The target was a Dna2/Cas4 domain-containing protein from an unclassified Spiroplasma, possibly a single domain of it: MENNNAVVVDFKTWKNVELKKIKMAQLQITEYAHLLKANGINVADKGEIWIINENGIERINFKITTKLNLEWQDAKAQFLKNSANFKENIKNGN

The starting binder was a nanobody (VHH), numbered here sequentially along its chain: EVQLVESGGGLVQAGGSLRLSCVASGITIKNNLLAWYRQPPGNERDWVATIGQRIIQYADSVKGRFTVSRDNAKNTLYLQMNSLEPEDTATYYCWDVADQIWGQGTLVTVSS

Predicted structure:
Amino acid sequence: MENNNAVVVDFKTWKNVELKKIKMAQLQITEYAHLLKANGINVADKGEIWIINENGIERINFKITTKLNLEWQDAKAQFLKNSANFKENIKNGN
Amino acid sequence: EVQLVESGGGLVQAGGSLRLSCVASGITIKNNLLAWYRQPPGNERDWVATIGQRIIQYADSVKGRFTVSRDNAKNTLYLQMNSLEPEDTATYYCWDVADQIWGQGTLVTVSS
């Protein structure tokens, strides 16, 4: 049913909420959403980060925007580029 | 269209106070994680404060002097800045995590 879209939720135990950590979690969730879509699961264009610590539960909703998808694509491309460079160095006996 | 508009900046003498406002339109900010950042002249944007549903956090440099708050009825985020120092001079921005948008900024100048 196309009306029952899954939402990816990531659970964190951070004591301090740093926006750099949030950006990393947003990219992780975007990756999971793409993997689920690739496996035929209808996934909403949003994600959630749940921060669970001694102060309770903080729910952080966000949209998986065009900008976030582009940032995810860039991060993925850079990872693949770095992996290829590593493999090439090993092949050359270094 | 989703917008965040900061206001309340200006010139203030050291030791003074200002209250900044960030009015949201096109969205409701009620349960959103929101933050204040500042960019000193010629420097990178620095985190100032974060407010969520249950959390409130401050940079060490502003603890005890700045207070972040939210008025859901007015769809507005506030930053109360007390005991201002020249080092607080910067353009102040609000940030909405849910919609991943910045405001245009409001300039605060603290004179010695």

The site on the target combined helical residues, including L19, I22, Q26 and L68, with a strand running from I57 to K63 and loop residues such as N16 and V17. In the starting complex, the binder's CDR1 residue L33 and framework residue Y37 lay against nonpolar side chains. Its CDR2 hydrogen-bonded to the target's strand and the loop at V17, while CDR3 engaged target K63 and L68. All structures and binding outcomes described here are computed predictions, with no measurements behind them. Each variant was built on the current lead and compared with it, and mutations always refer to the binder.

The CDR2 mutation T50I was predicted to boost binding. Threonine had made no lasting contact with the target, whereas isoleucine lay against target V17 and L19. Replacing a hydroxyl with a larger hydrocarbon group probably suited this nonpolar patch. The variant became the current lead.

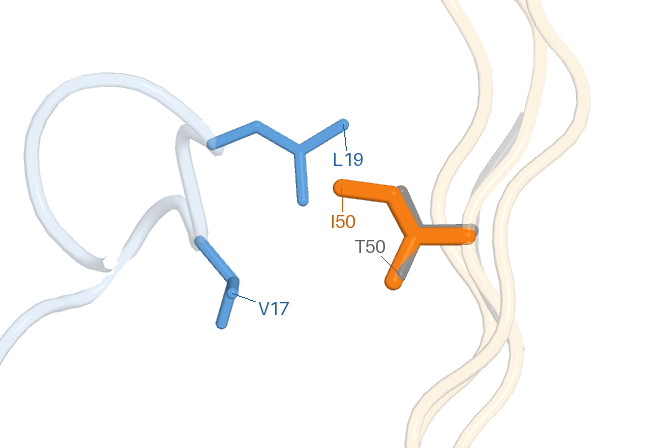
T50I beside target V17 and L19, with the old side chain in gray, the new one in orange and target residues in blue. Throughout, dashed lines are the polar contacts of just the one model drawn; only those that persist from model to model count as bonds in the text.

L33I, in CDR1, scored far below the current lead. Leucine had rested on target I22 and I60, but with isoleucine the complex could not be modelled reliably. The two side chains are isomers, so shape was the likely difference: isoleucine branches closer to the backbone.

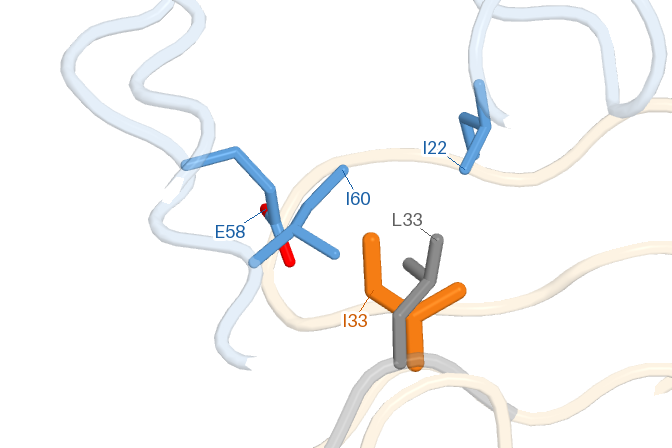
L33I with target I22, E58 and I60.

At the neighboring position, N32Y was predicted to diminish binding sharply. Asparagine had no persistent partner on the target, and the variant gave no dependable binding arrangement. The contacts did not explain the loss, although the large ring may have disturbed CDR1.

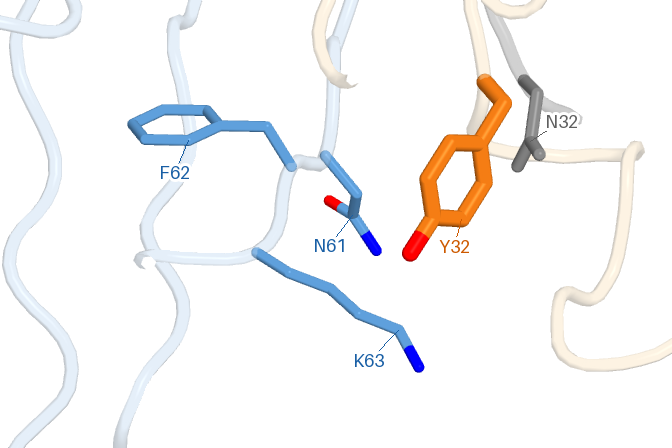
N32Y with target N61, F62 and K63.

The double mutation L33T/G52Y scored below the current lead. T33 kept the contact with target I60 but lost I22. In CDR2, G52 had only grazed target E58, whereas tyrosine reached target V17, I51, E58 and I60. Binder Q53 and Q57 gained contacts too, but the backbone hydrogen bonds from binder Q53 and R54 to E58 disappeared, as did the contact of binder I55 with V17. These losses may have outweighed the added packing, though neither mutation could be blamed from this variant alone.

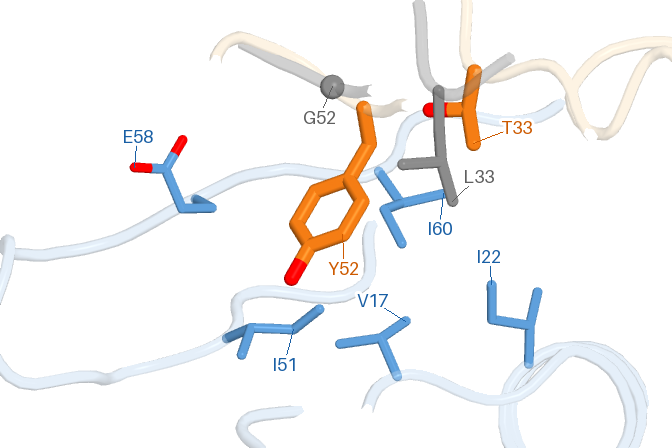
L33T/G52Y with target V17, I22, I51, E58 and I60.

In CDR3, Q100L was predicted to diminish binding. Glutamine had both touched target L68 and hydrogen-bonded to the backbone of target K63. Leucine preserved the first interaction, but its side chain cannot form hydrogen bonds, which probably accounted for the decline.

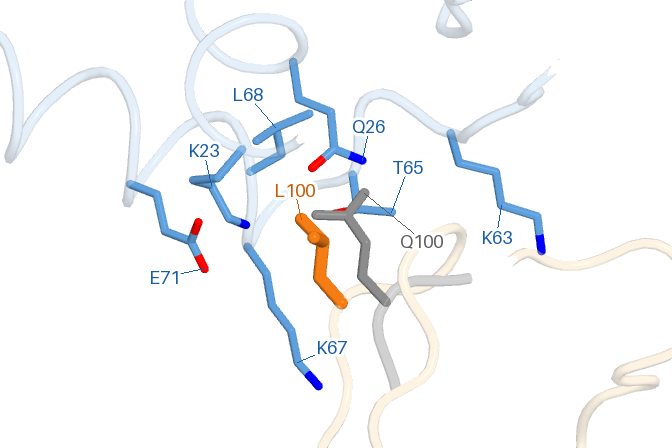
Q100L with nearby target residues, including K63 and L68.

V97F, also in CDR3, left predicted binding about the same. Valine had been in marginal contact with target L19, I22, Q26, I60 and F62. Phenylalanine settled against L19 and I22, but the closer packing brought no evident benefit, and valine was retained.

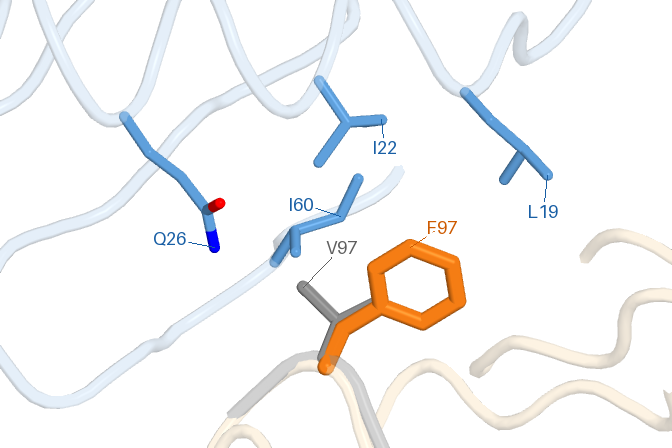
V97F with target L19, I22, Q26 and I60.

The pair L33S/I50V scored far below the current lead, and no reliable complex emerged. Both mutations shortened side chains that had covered nonpolar target surface, L33 at I22 and I60, and I50 at V17 and L19. Reduced burial was a plausible cause, but the two effects could not be separated.

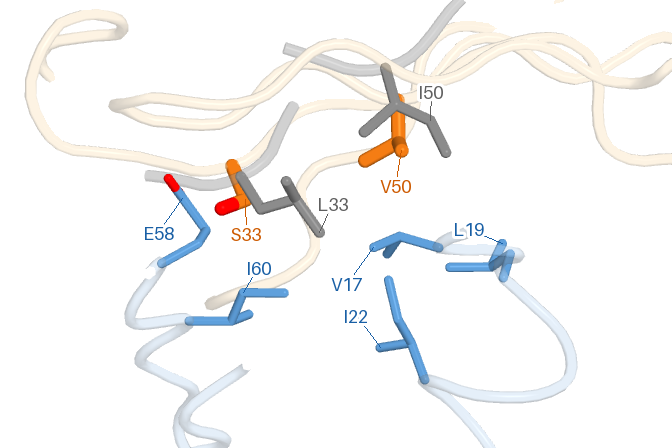
L33S/I50V with target V17, L19, I22, E58 and I60.

On its own, G52Y was predicted to diminish binding severely. Glycine had sat at the fringe of target E58, and with tyrosine there the binder could not be placed with confidence. L33T/G52Y had fared less badly on the same lead, which suggested that the smaller residue at 33 had made some room for the ring.

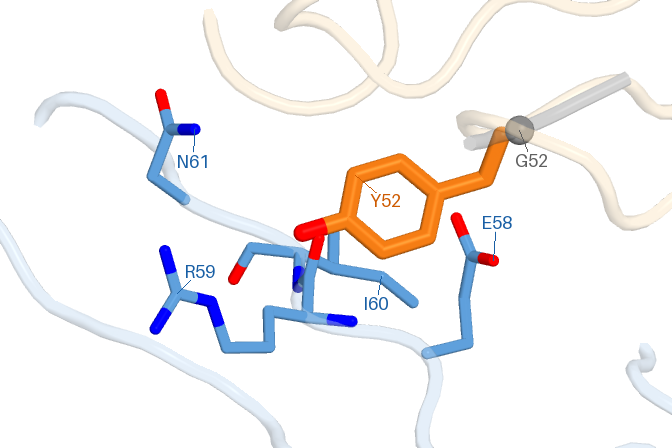
G52Y, laid onto the earlier design's pose, with target E58, R59, I60 and N61.

With I55T in CDR2, the variant scored above the current lead. Isoleucine had lain against target V17 and E58 and made a backbone hydrogen bond to E58. Threonine kept that bond and the V17 contact while adding a further hydrogen bond to E58, and binder L33 now reached V17 as well. A side chain bearing both a methyl and a hydroxyl seemed well matched to a spot between a valine and a glutamate. The new lead carried T50I/I55T.

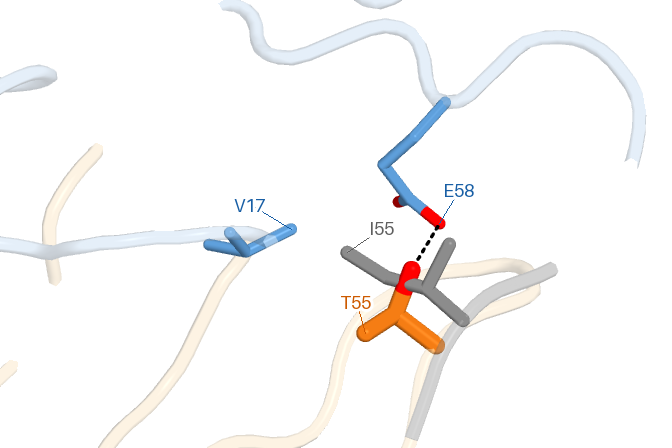
I55T with target V17 and E58.

A35F, in CDR1, was predicted to diminish binding greatly. Alanine had scarcely reached target L19, and phenylalanine made firm contact with it. However, binder W47 and I50 both lost their hold on L19, and binder L33 lost target V17. The ring appeared to displace its neighbors from a patch they already covered.

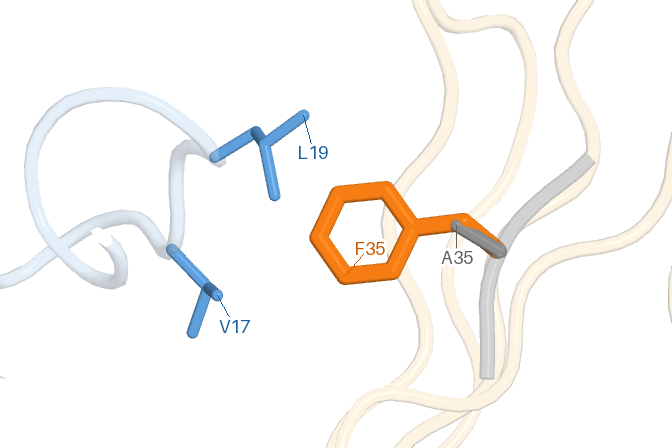
A35F with target V17 and L19.

V97I scored far below the current lead. In place of valine's several glancing contacts, isoleucine rested against target I22. The contacts did not account for so large a drop, and bulk alone was an unlikely cause, since the larger phenylalanine had been tolerated in the previous lead.

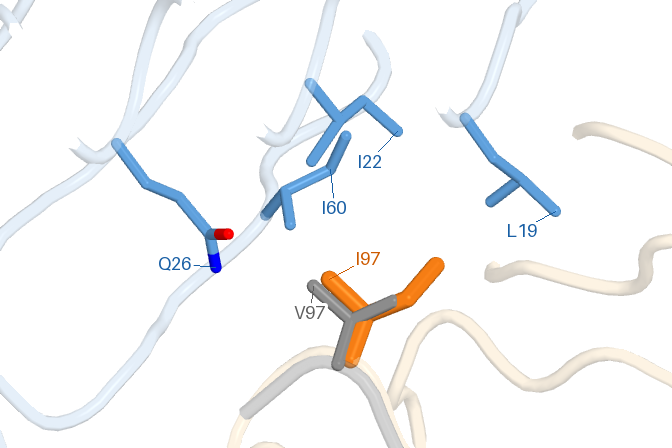
V97I with target L19, I22, Q26 and I60.

The CDR3 mutation A98Y scored about level with the current lead. Alanine's main chain had hydrogen-bonded to that of target K63. Tyrosine kept this bond and added packing along target N61, F62 and K63. The backbone interaction seemed to matter more than the side chain, and the mutation was not carried forward.

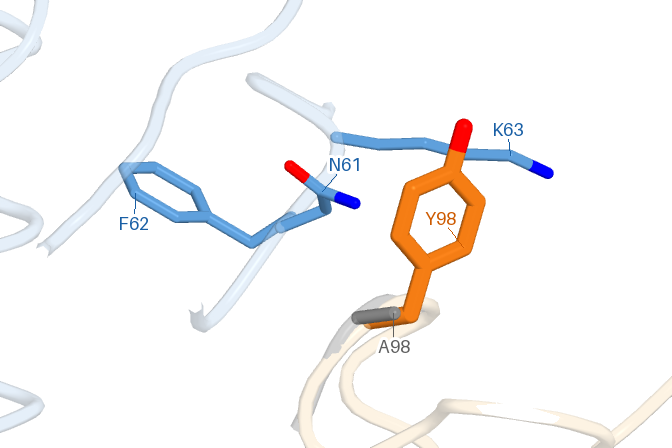
A98Y with target N61, F62 and K63.

Predicted binding was essentially unchanged by D99E, the next position along CDR3. Aspartate and glutamate each lay against target K63 and formed a salt bridge with it. The flexible lysine could presumably accommodate either length of acidic side chain. Aspartate stayed in the lead.

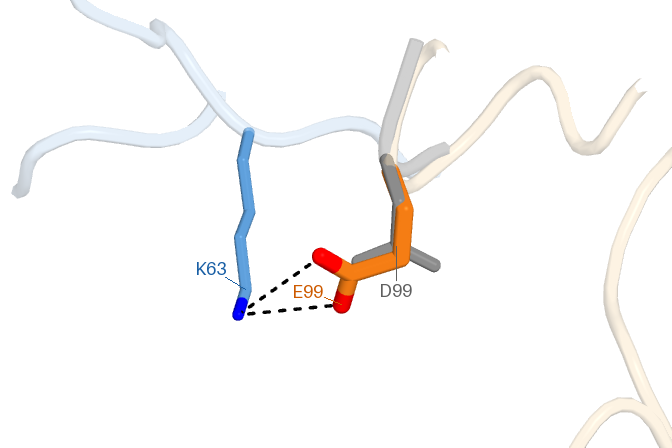
D99E with target K63.

Q57V, in CDR2, was predicted to diminish binding markedly. Glutamine had lain along target N16 and V17 and hydrogen-bonded to the backbone of V17. Valine made no lasting contact, and the binder adopted a different pose. The long, polar side chain had probably helped to anchor the binder at this loop.

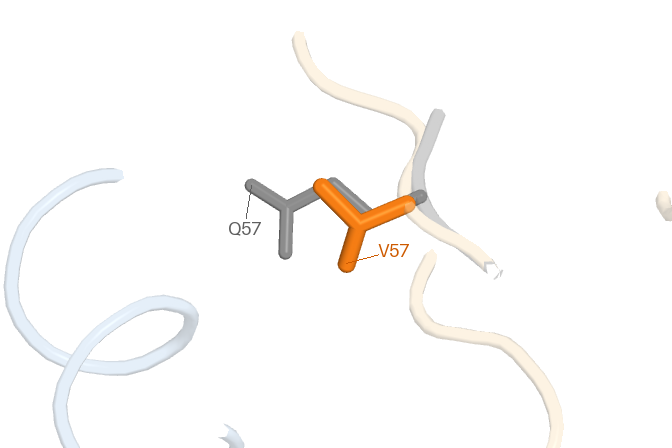
Q57V, with the old binder laid onto the new pose and no target residue close enough to be drawn.

The variant with T55Y scored far below the current lead. Tyrosine retained contact with target V17, lay against target I51 and E58, and hydrogen-bonded to target N53 and the backbone of W14. Binder R54 also gained a contact with target G56. Yet threonine's hydrogen bonds to E58 were gone, and binder L33 lost V17. As with L33T/G52Y, new contacts apparently could not make up for lost hydrogen bonding to E58.

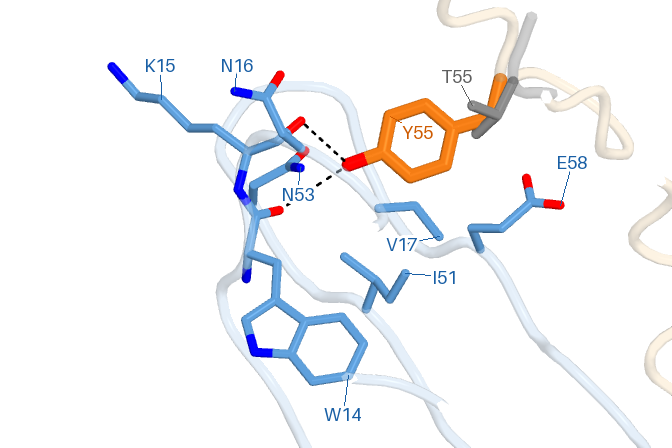
T55Y with nearby target residues, including W14, V17, I51, N53 and E58.

For R54E in CDR2, binding was predicted to diminish steeply. In the current lead, arginine hydrogen-bonded to the backbone of target N55, while its own main chain bonded to target E58. The variant yielded no trustworthy model of the complex. Repulsion between the new glutamate and E58 was one possible explanation.

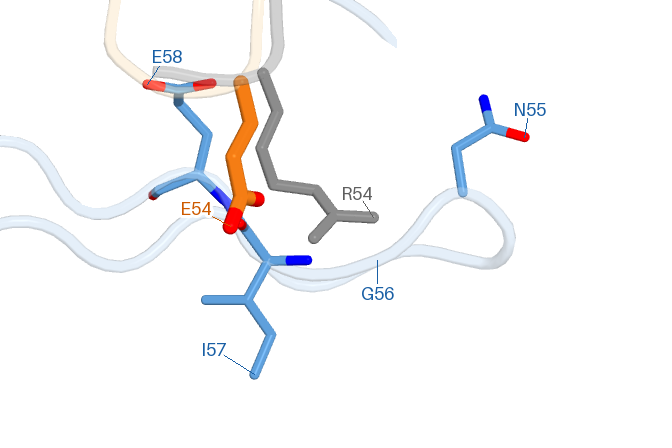
R54E, laid onto the earlier design's pose, with target N55, G56, I57 and E58.

Q100D scored below the current lead. Aspartate gave up glutamine's interactions with target K63 and L68 for salt bridges with target K23 and K67, and came close to the like charge of target E71. Binder V97 moved against target L19 and I22, and the backbone of binder A98 bonded to target Q26. Meanwhile, A98 lost its backbone bond to K63 and binder D99 lost its salt bridge. The new charge seemed to draw CDR3 away from K63, the residue whose hydrogen bond Q100L had also forfeited.

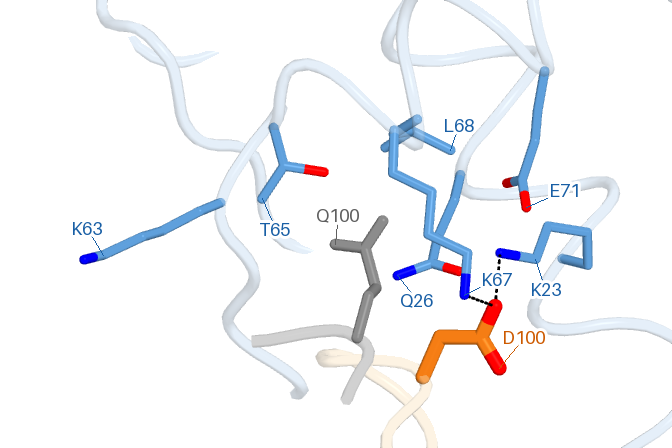
Q100D with nearby target residues, including K23, K63, K67, L68 and E71.

Together, R54I/V97N were predicted to boost binding. I54 lost arginine's bond to target N55 but kept the backbone bond to E58 and lay along target G56, I57 and E58. N97 replaced valine's faint contacts with a hydrogen bond to target Q26. Neither mutation was tested alone, so the gain could not be assigned to either, but it showed that a positive charge at 54 was not essential. Both were carried forward.

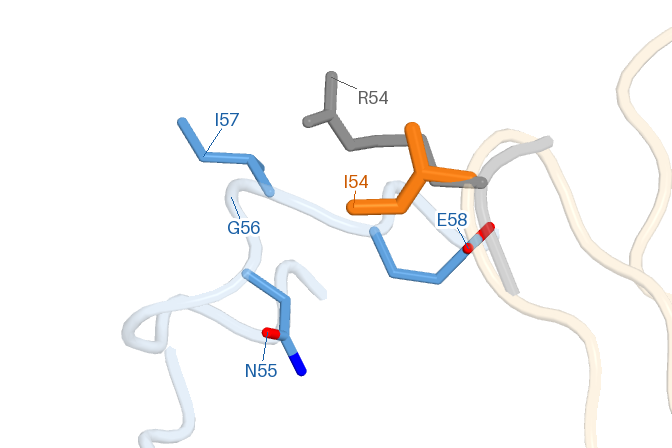
R54I with target N55, G56, I57 and E58.

The best design overall was therefore T50I/R54I/I55T/V97N, which scored far above the starting nanobody and had a confidently predicted interface: EVQLVESGGGLVQAGGSLRLSCVASGITIKNNLLAWYRQPPGNERDWVAIIGQITIQYADSVKGRFTVSRDNAKNTLYLQMNSLEPEDTATYYCWDNADQIWGQGTLVTVSS

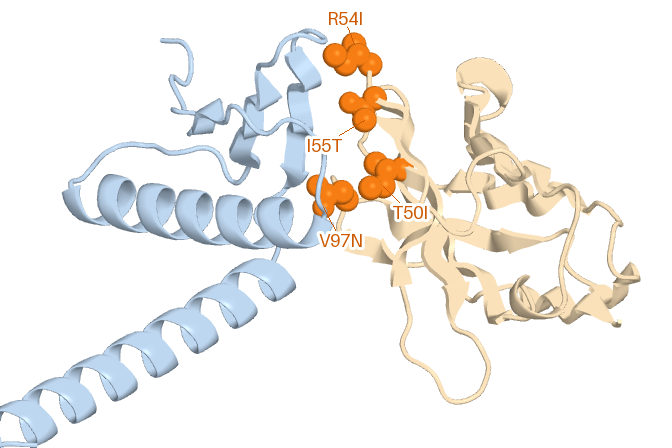
The final complex, with the target in pale blue, the binder in pale orange and side chains that differ from the start as orange spheres.

Against this target, the predictions favored close-fitting hydrophobic side chains over V17, L19 and I60. The binder supplied these through leucine at 33, isoleucine at 50 and the framework aromatics Y37 and W47, with small residues left at 35 and 52. Around this patch, the predictions favored hydrogen bonds: from the backbone of binder residues 53 to 55 to target E58, from a small hydroxyl-bearing residue at 55 to the same glutamate, and from glutamine at 57 to the backbone of target V17. Isoleucine at 54 and asparagine at 97 were favored as a pair.

In CDR3, the preferred arrangement held target K63 through the backbone at 98 and an acidic side chain of either length at 99. Glutamine at 100 outscored both replacements, although it was not among the final design's contacts. The changes to avoid were large aromatics at 32, 35, 52 and 55, isoleucine at 33 or 97, valine at 57, glutamate at 54, and leucine or aspartate at 100. Extra contacts were not predicted to help when they came at the expense of the hydrogen bonds to target E58 and K63.